# Editing a minibinder against a DUF4440 protein

The site on this target, a DUF4440 domain-containing protein from Alphaproteobacteria, is a patch of strands and loops where greasy side chains lie among charged and polar ones. A binder has to cover the former without stranding the latter away from water. Ours is a helical minibinder of 71 residues. Every structure and binding outcome here is a computer prediction, not a measurement.

Target: MVADKIRAVLEAKADALVRRAAADLTALIDPGFIYVNARGTRFDRAGYVEAYCASGRIAFSEQLFSDLEVRPFASFAVATMTVNDSFVSDGRTVVGAYRSLCVFSNARDRWLWAAGQTMAA

Starting binder: SEEEENMKEFQEIQSEFQKELSEANSEEEIDEVIEKYMEKFFDLIQKVAKKGEADLALAALQEILQAVEMK

In silico complex, binder last:
Amino acid sequence: MVADKIRAVLEAKADALVRRAAADLTALIDPGFIYVNARGTRFDRAGYVEAYCASGRIAFSEQLFSDLEVRPFASFAVATMTVNDSFVSDGRTVVGAYRSLCVFSNARDRWLWAAGQTMAA
Amino acid sequence: SEEEENMKEFQEIQSEFQKELSEANSEEEIDEVIEKYMEKFFDLIQKVAKKGEADLALAALQEILQAVEMK
Repeated sequence: MVADKIRAVLEAKADALVRRAAADLTALIDPGFIYVNARGTRFDRAGYVEAYCASGRIAFSEQLFSDLEVRPFASFAVATMTVNDSFVSDGRTVVGAYRSLCVFSNARDRWLWAAGQTMAA
Repeated sequence: SEEEENMKEFQEIQSEFQKELSEANSEEEIDEVIEKYMEKFFDLIQKVAKKGEADLALAALQEILQAVEMK
């Protein structure tokens, strides 16, 4: 039940990245968002949307999730998963696998991506 | 200052979490302690990340991630 909702948010996020739909992506992310990517770079919501979507410096063709495990708490959930990315960056195709740990906030039955950390698989 | 108060709050939550976790004697008690303190760390993240206190928000995030990995 909660896991299905979390998968839906992740799939909507991946779809927004592929479409480069910055407004849709922003709407899936908690305004208090904090994220650390596989290189150790920190992002807030606006920074993530700019770097991964709006700027076009990273152009996703696919992001897939596997091995999703969800632990719900009273007001949030933690999810771990394997992420398989395909994107173009600096004119080069990148295909990579990552482990991601994500926190999702729940406010009035709206689940938002609220924090995360990604590392190389 | 407000930042100093939030840092003290984090340290108190962290200290209380470790103490109660060390006193837990069953998987059920461990789960109850984790449930209690992960909510406190999450509430702190929500409060301080919006104020731009990124280092403190990341510290609280790490507490949550470590606790989930224990299981």

Each candidate edits the running best, initially the starting binder, and is compared with it. Residues belong to the binder unless marked as the target's.

Candidate 1. Do E39Q and Q46E, both in helix 2, make a stronger binder, a weaker one, or no change? Result: much weaker, by prediction. Originally, E39 hydrogen-bonds to target A74 and S75 and rests against target F76, while Q46 only grazes target D30. A new acid near that aspartate may be unwelcome, but the variant has no reliable pose to inspect.

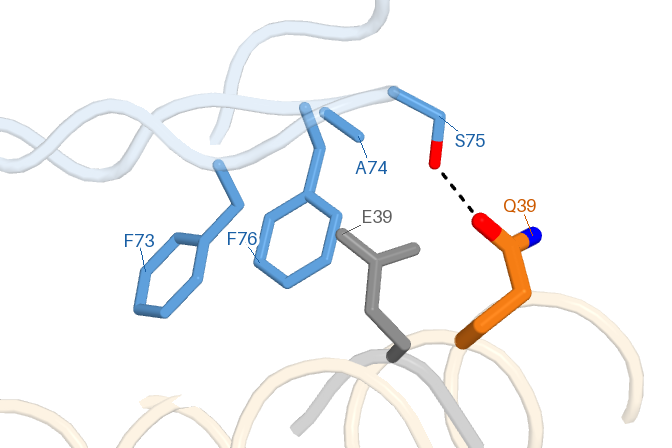
E39Q beside target A74, S75 and F76, with the old side chain gray, the new one orange and target residues blue. The close-ups each come from a single predicted structure, whose polar contacts are dashed; the text follows the consensus of the predictions, so the two can differ.

Candidate 2. Do E39R and F42R leave binding intact? Result: no, predicted binding falls sharply. R39 loses the glutamate's hydrogen bonds. F42, also in helix 2, lies against target F76, V103 and S105, and arginine keeps only the first. A charge probably suits this largely greasy patch poorly.

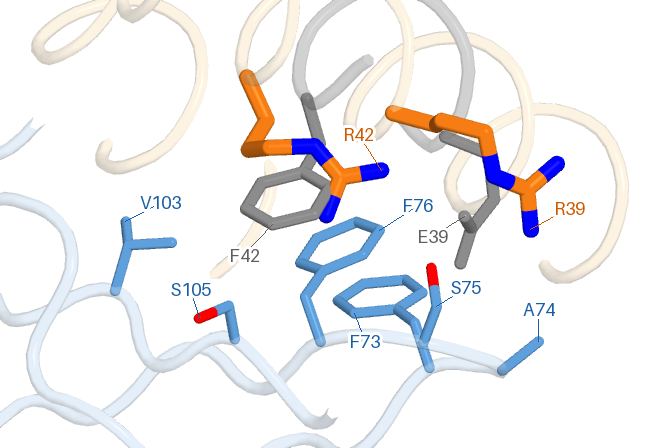
E39R and F42R near target S75, F76 and V103.

Candidate 3. Is the binder worse after E39Y and F42Y? Result: yes, it is predicted to bind far worse. Y39 still hydrogen-bonds to the target backbone at A74 and S75, and Y42 still covers target F76 and V103. With so much preserved, the contacts do not explain the drop.

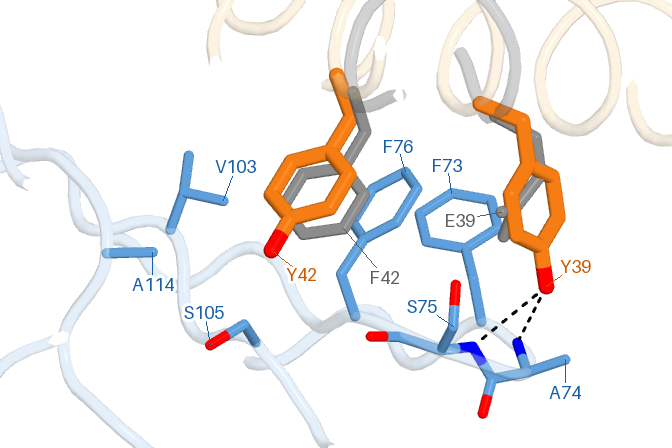
E39Y and F42Y near target A74, F76 and V103.

Candidate 4. Stronger, weaker or unchanged with E39V and I64K? Result: much weaker in the model. No dependable pose emerges. Valine cannot make the side-chain hydrogen bonds of E39, and lysine puts a charge where I64, in helix 3, meets target F76. Either could be responsible.

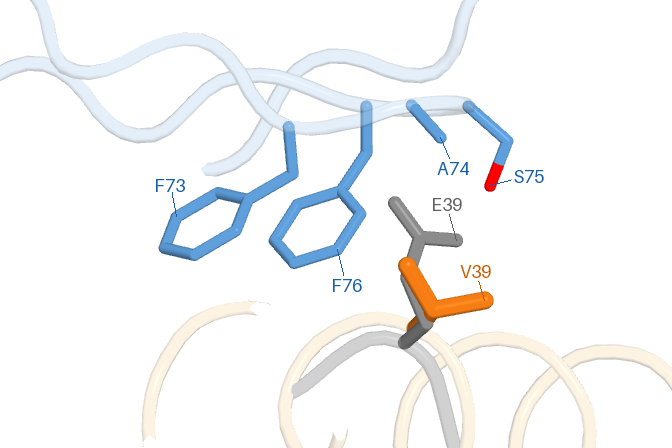
E39V near target S75 and F76, with the variant laid onto the earlier pose.

Candidate 5. Does binding survive F42Y, A49H and L58S? Result: no, it is predicted to suffer badly. The loop residue H49 gains contact with target G32, F33 and I34, and Y42 stays on target F76. In helix 3, however, serine gives up leucine's packing against target I34, V36 and R42, a possible cost in this design.

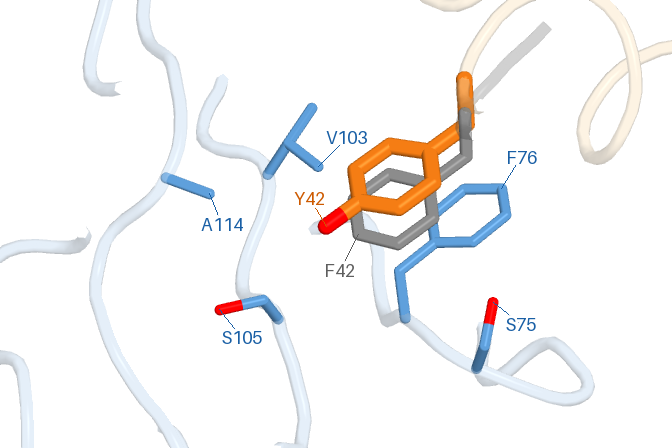
F42Y near target F76, V103 and A114.

Candidate 6. Do E35Y and M38A make a worse binder? Result: no, predicted binding is about the same. Both helix 2 positions keep touching target F73, and Y35 adds a hydrogen bond to the backbone of target A74. The larger residue may offset the smaller. Neither edit is kept.

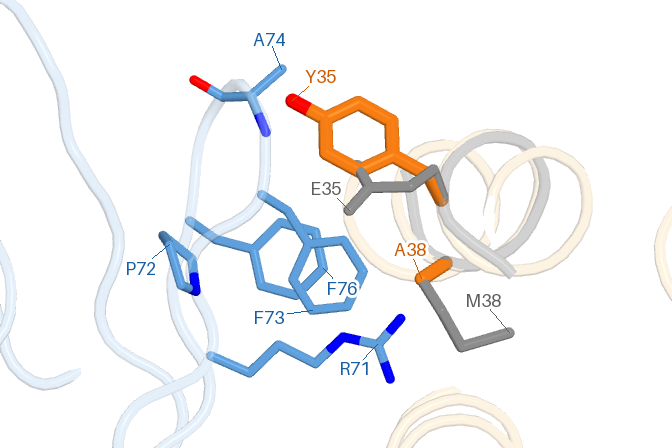
E35Y and M38A beside target F73, A74 and F76.

Candidate 7. Where do E35K, D55S and E69N fall: stronger, weaker or unchanged? Result: much weaker, as computed. K35 still touches target F73. In helix 3, S55 loses the salt bridge to target R42, and N69 loses a glancing contact with target L101. Three acids disappear together, which may matter at a site bearing several arginines.

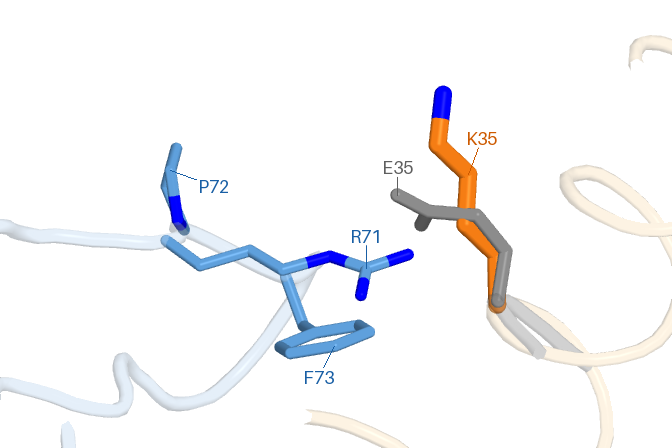
E35K near target R71 and F73.

Candidate 8. Is binding intact after E35Q and Q46W? Result: no, the model expects a large loss. The variant cannot be placed with confidence. E35 originally leans on target F73 and Q46 just brushes target D30 and S105; tryptophan may be too bulky there, though that is a guess.

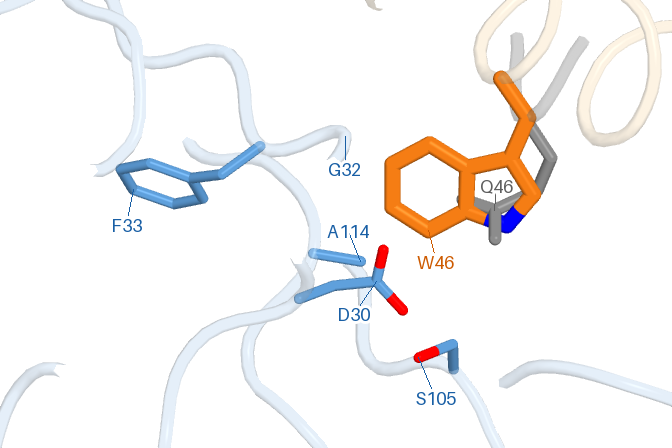
Q46W near target D30, G32 and S105.

Candidate 9. Is the binder worse with D55W and L65W? Result: no, it is predicted to bind better. In helix 3, L65 touches target L101 and Q117, whereas W65 also spreads across target R99, S100 and M119. W55 gives up the salt bridge to target R42 and makes no lasting contact. The broad ring at 65 is therefore the likelier source of the gain, though it is not tested alone. This becomes the running best.

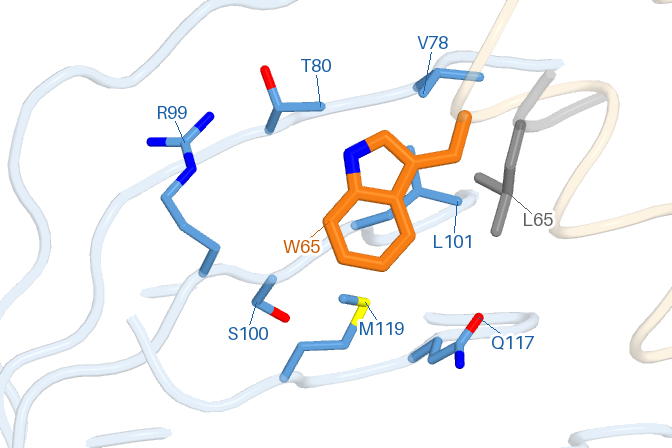
L65W against target R99, L101, Q117 and M119.

Candidate 10. Do E35R and L61E strengthen binding, weaken it or change nothing? Result: predicted binding is far weaker. There is no trustworthy pose. L61, in helix 3, lies on target L101 and G116, where burying an acid would probably be costly. R35 also reverses a charge beside target F73.

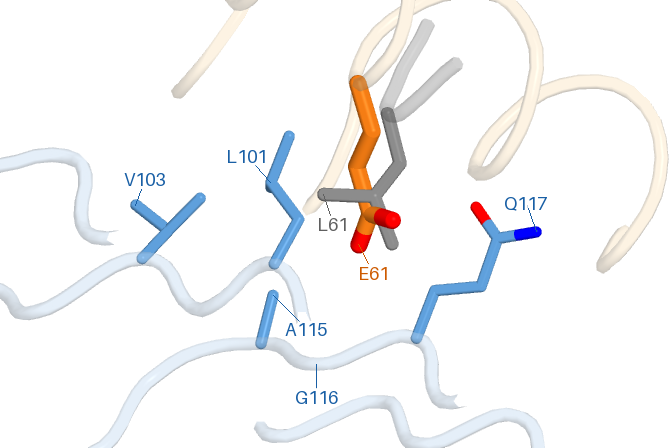
L61E near target L101, G116 and Q117.

Candidate 11. Do F42Y, L58S and Q62N leave binding intact? Result: yes, and the prediction improves. Y42 holds target F76 and V103, N62 preserves the hydrogen bond to target Q117, and I64 now reaches target L101. The first two edits also appear in candidate 5, but here L58 has only target V36 to give up, so serine may cost less. The contacts do not single out a cause for the gain. All three edits carry forward.

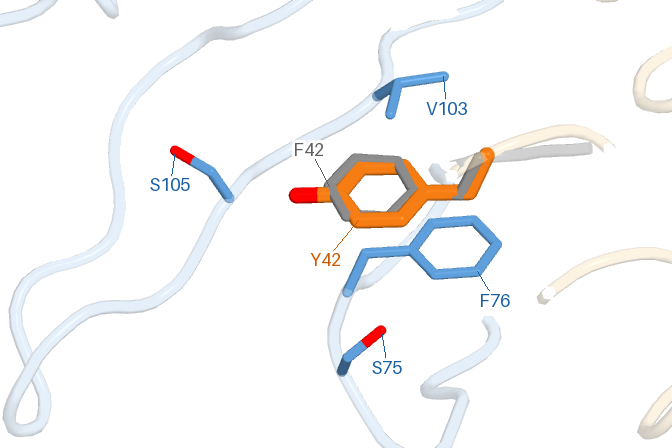
F42Y near target F76, V103 and S105.

Candidate 12. Does the binder do worse with M38G and Q46R? Result: yes, far worse in the model. M38 leans on target F73, while glycine merely skims target F76. Position 46 has no stable contact before or after. Glycine removes a greasy side chain and tends to loosen helices, so it is the likelier culprit.

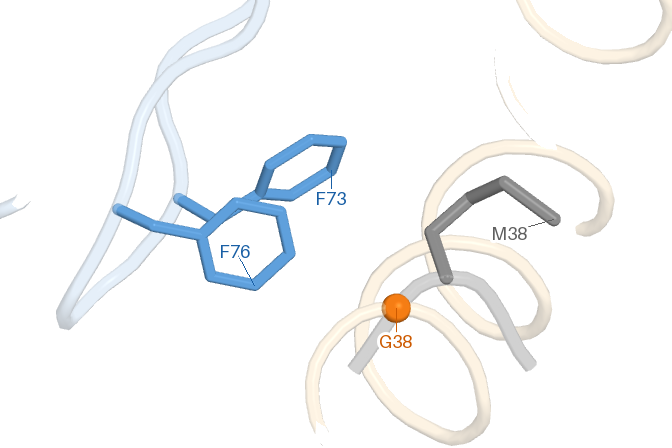
M38G beside target F73 and F76.

Candidate 13. Stronger, weaker or no change with the loop edits V48S and A49H? Result: stronger, by prediction. Beforehand, V48 makes no regular contact and A49 rests on target I34. The pose now shifts, and both new residues form backbone hydrogen bonds with target R42. E35 gains a bond to the backbone of target A74, while E39 loses its bonds to target S75. The benefit may come from this reseating more than from either side chain. This is the new running best.

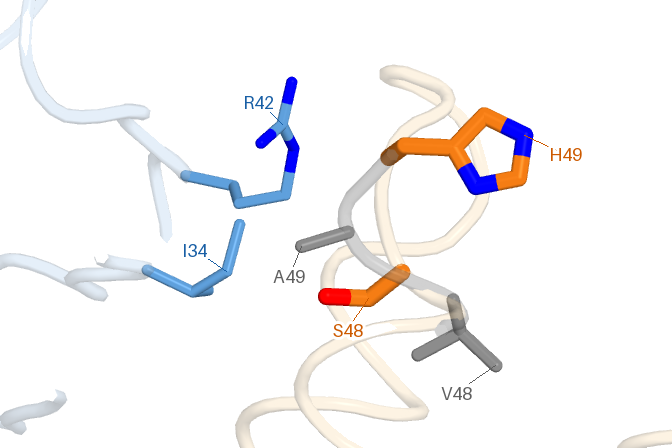
V48S and A49H near target I34 and R42, with the old binder laid onto the new pose.

Candidate 14. Does binding hold up under S15A, M38G and V68I? Result: no, it is predicted to drop steeply. Position 15, in helix 1, stays off the interface, and I68, in helix 3, keeps valine's contacts with target R71 and V78. G38 forfeits methionine's packing, now on target F76 and V78, which again casts suspicion on glycine.

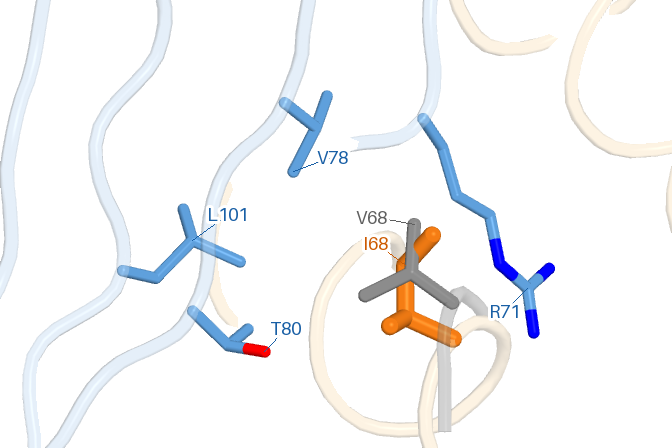
V68I near target R71 and V78.

Candidate 15. Is the binder worse after E3L, E27Q and E35N? Result: yes, it is expected to bind worse. Positions 3 and 27 do not engage the target. The shorter N35 loses glutamate's packing on target F73 and A74 and its bond to the latter's backbone. Nearby, D31 loses its salt bridge to target R71. E39 regains hydrogen bonds, apparently without making up the difference.

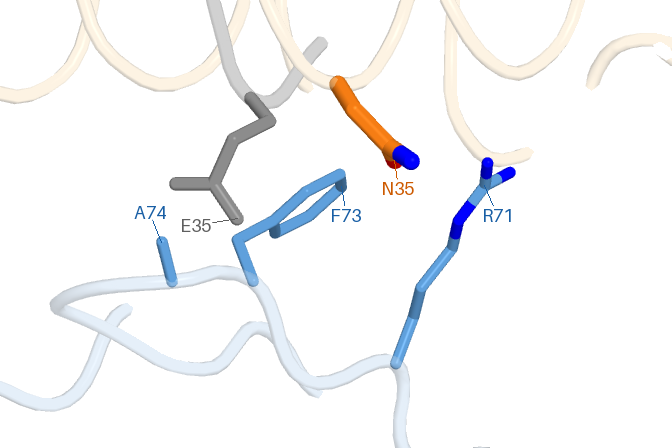
E35N near target R71, F73 and A74.

Candidate 16. Do S58A and L61Q give a stronger binder, a weaker one, or no change? Result: weaker, as modelled. A58 cannot keep serine's hydrogen bond to target Q117. Q61 forms new bonds to target G116 and Q117 but loses leucine's packing on target L101. As in candidate 10, a polar residue seems a poor trade here.

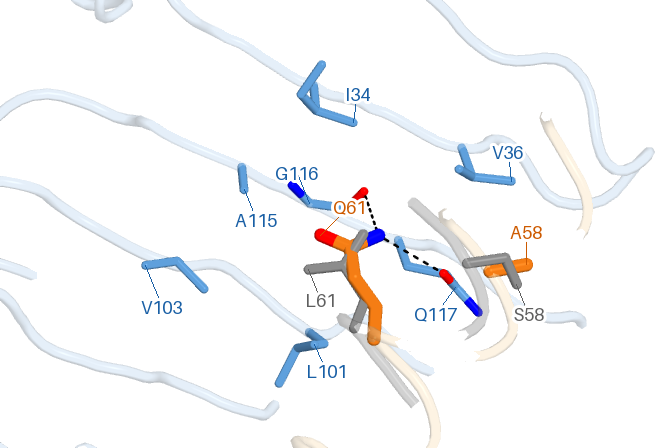
S58A and L61Q near target V36, L101, G116 and Q117.

The best design overall is candidate 13, carrying F42Y, V48S, A49H, D55W, L58S, Q62N and L65W. Its interface is modelled with confidence, and it is predicted to bind far better than the start.

Final binder: SEEEENMKEFQEIQSEFQKELSEANSEEEIDEVIEKYMEKFYDLIQKSHKKGEAWLASAALNEIWQAVEMK

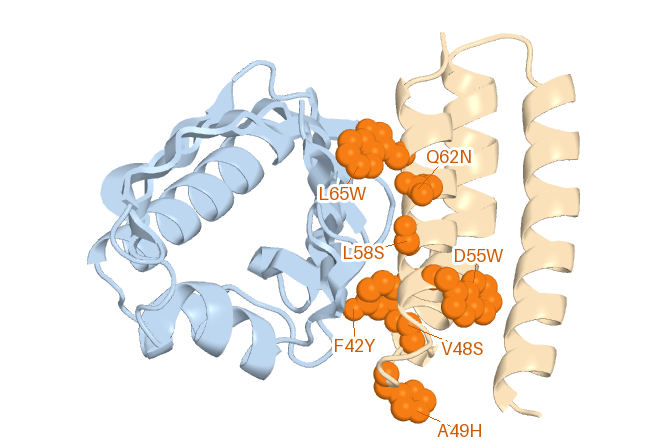
The final complex, with the target pale blue, the binder pale orange and side chains that differ from the start as orange spheres.

So what does this target want? The predictions favor a greasy core from helices 2 and 3: M38 and an aromatic ring at 42 on target F76, I45 on target I34 and A115, L61 on target L101, and I64 and V68 on target V78. They favor a broad tryptophan at 65, spanning target R99 to L101, Q117 and M119.

Around that core they favor matched polar partners: D31 and E69 for target R71 and R99, Y42 for target D30, S58 and N62 for target Q117, and the backbone at 48 and 49 for target R42. Position 35 seems to need enough reach for target F73 and A74. Glutamate is the safest choice at 39, since every candidate replacing it fares far worse, although its early hydrogen bonds are absent from the final pose.

The predictions argue against glycine at 38, positive charges at 42 or 64, and polar residues at 61. Every edit comes with at least one other, so these preferences are inferences, and an edit that accompanies a loss in one design can accompany a gain in another.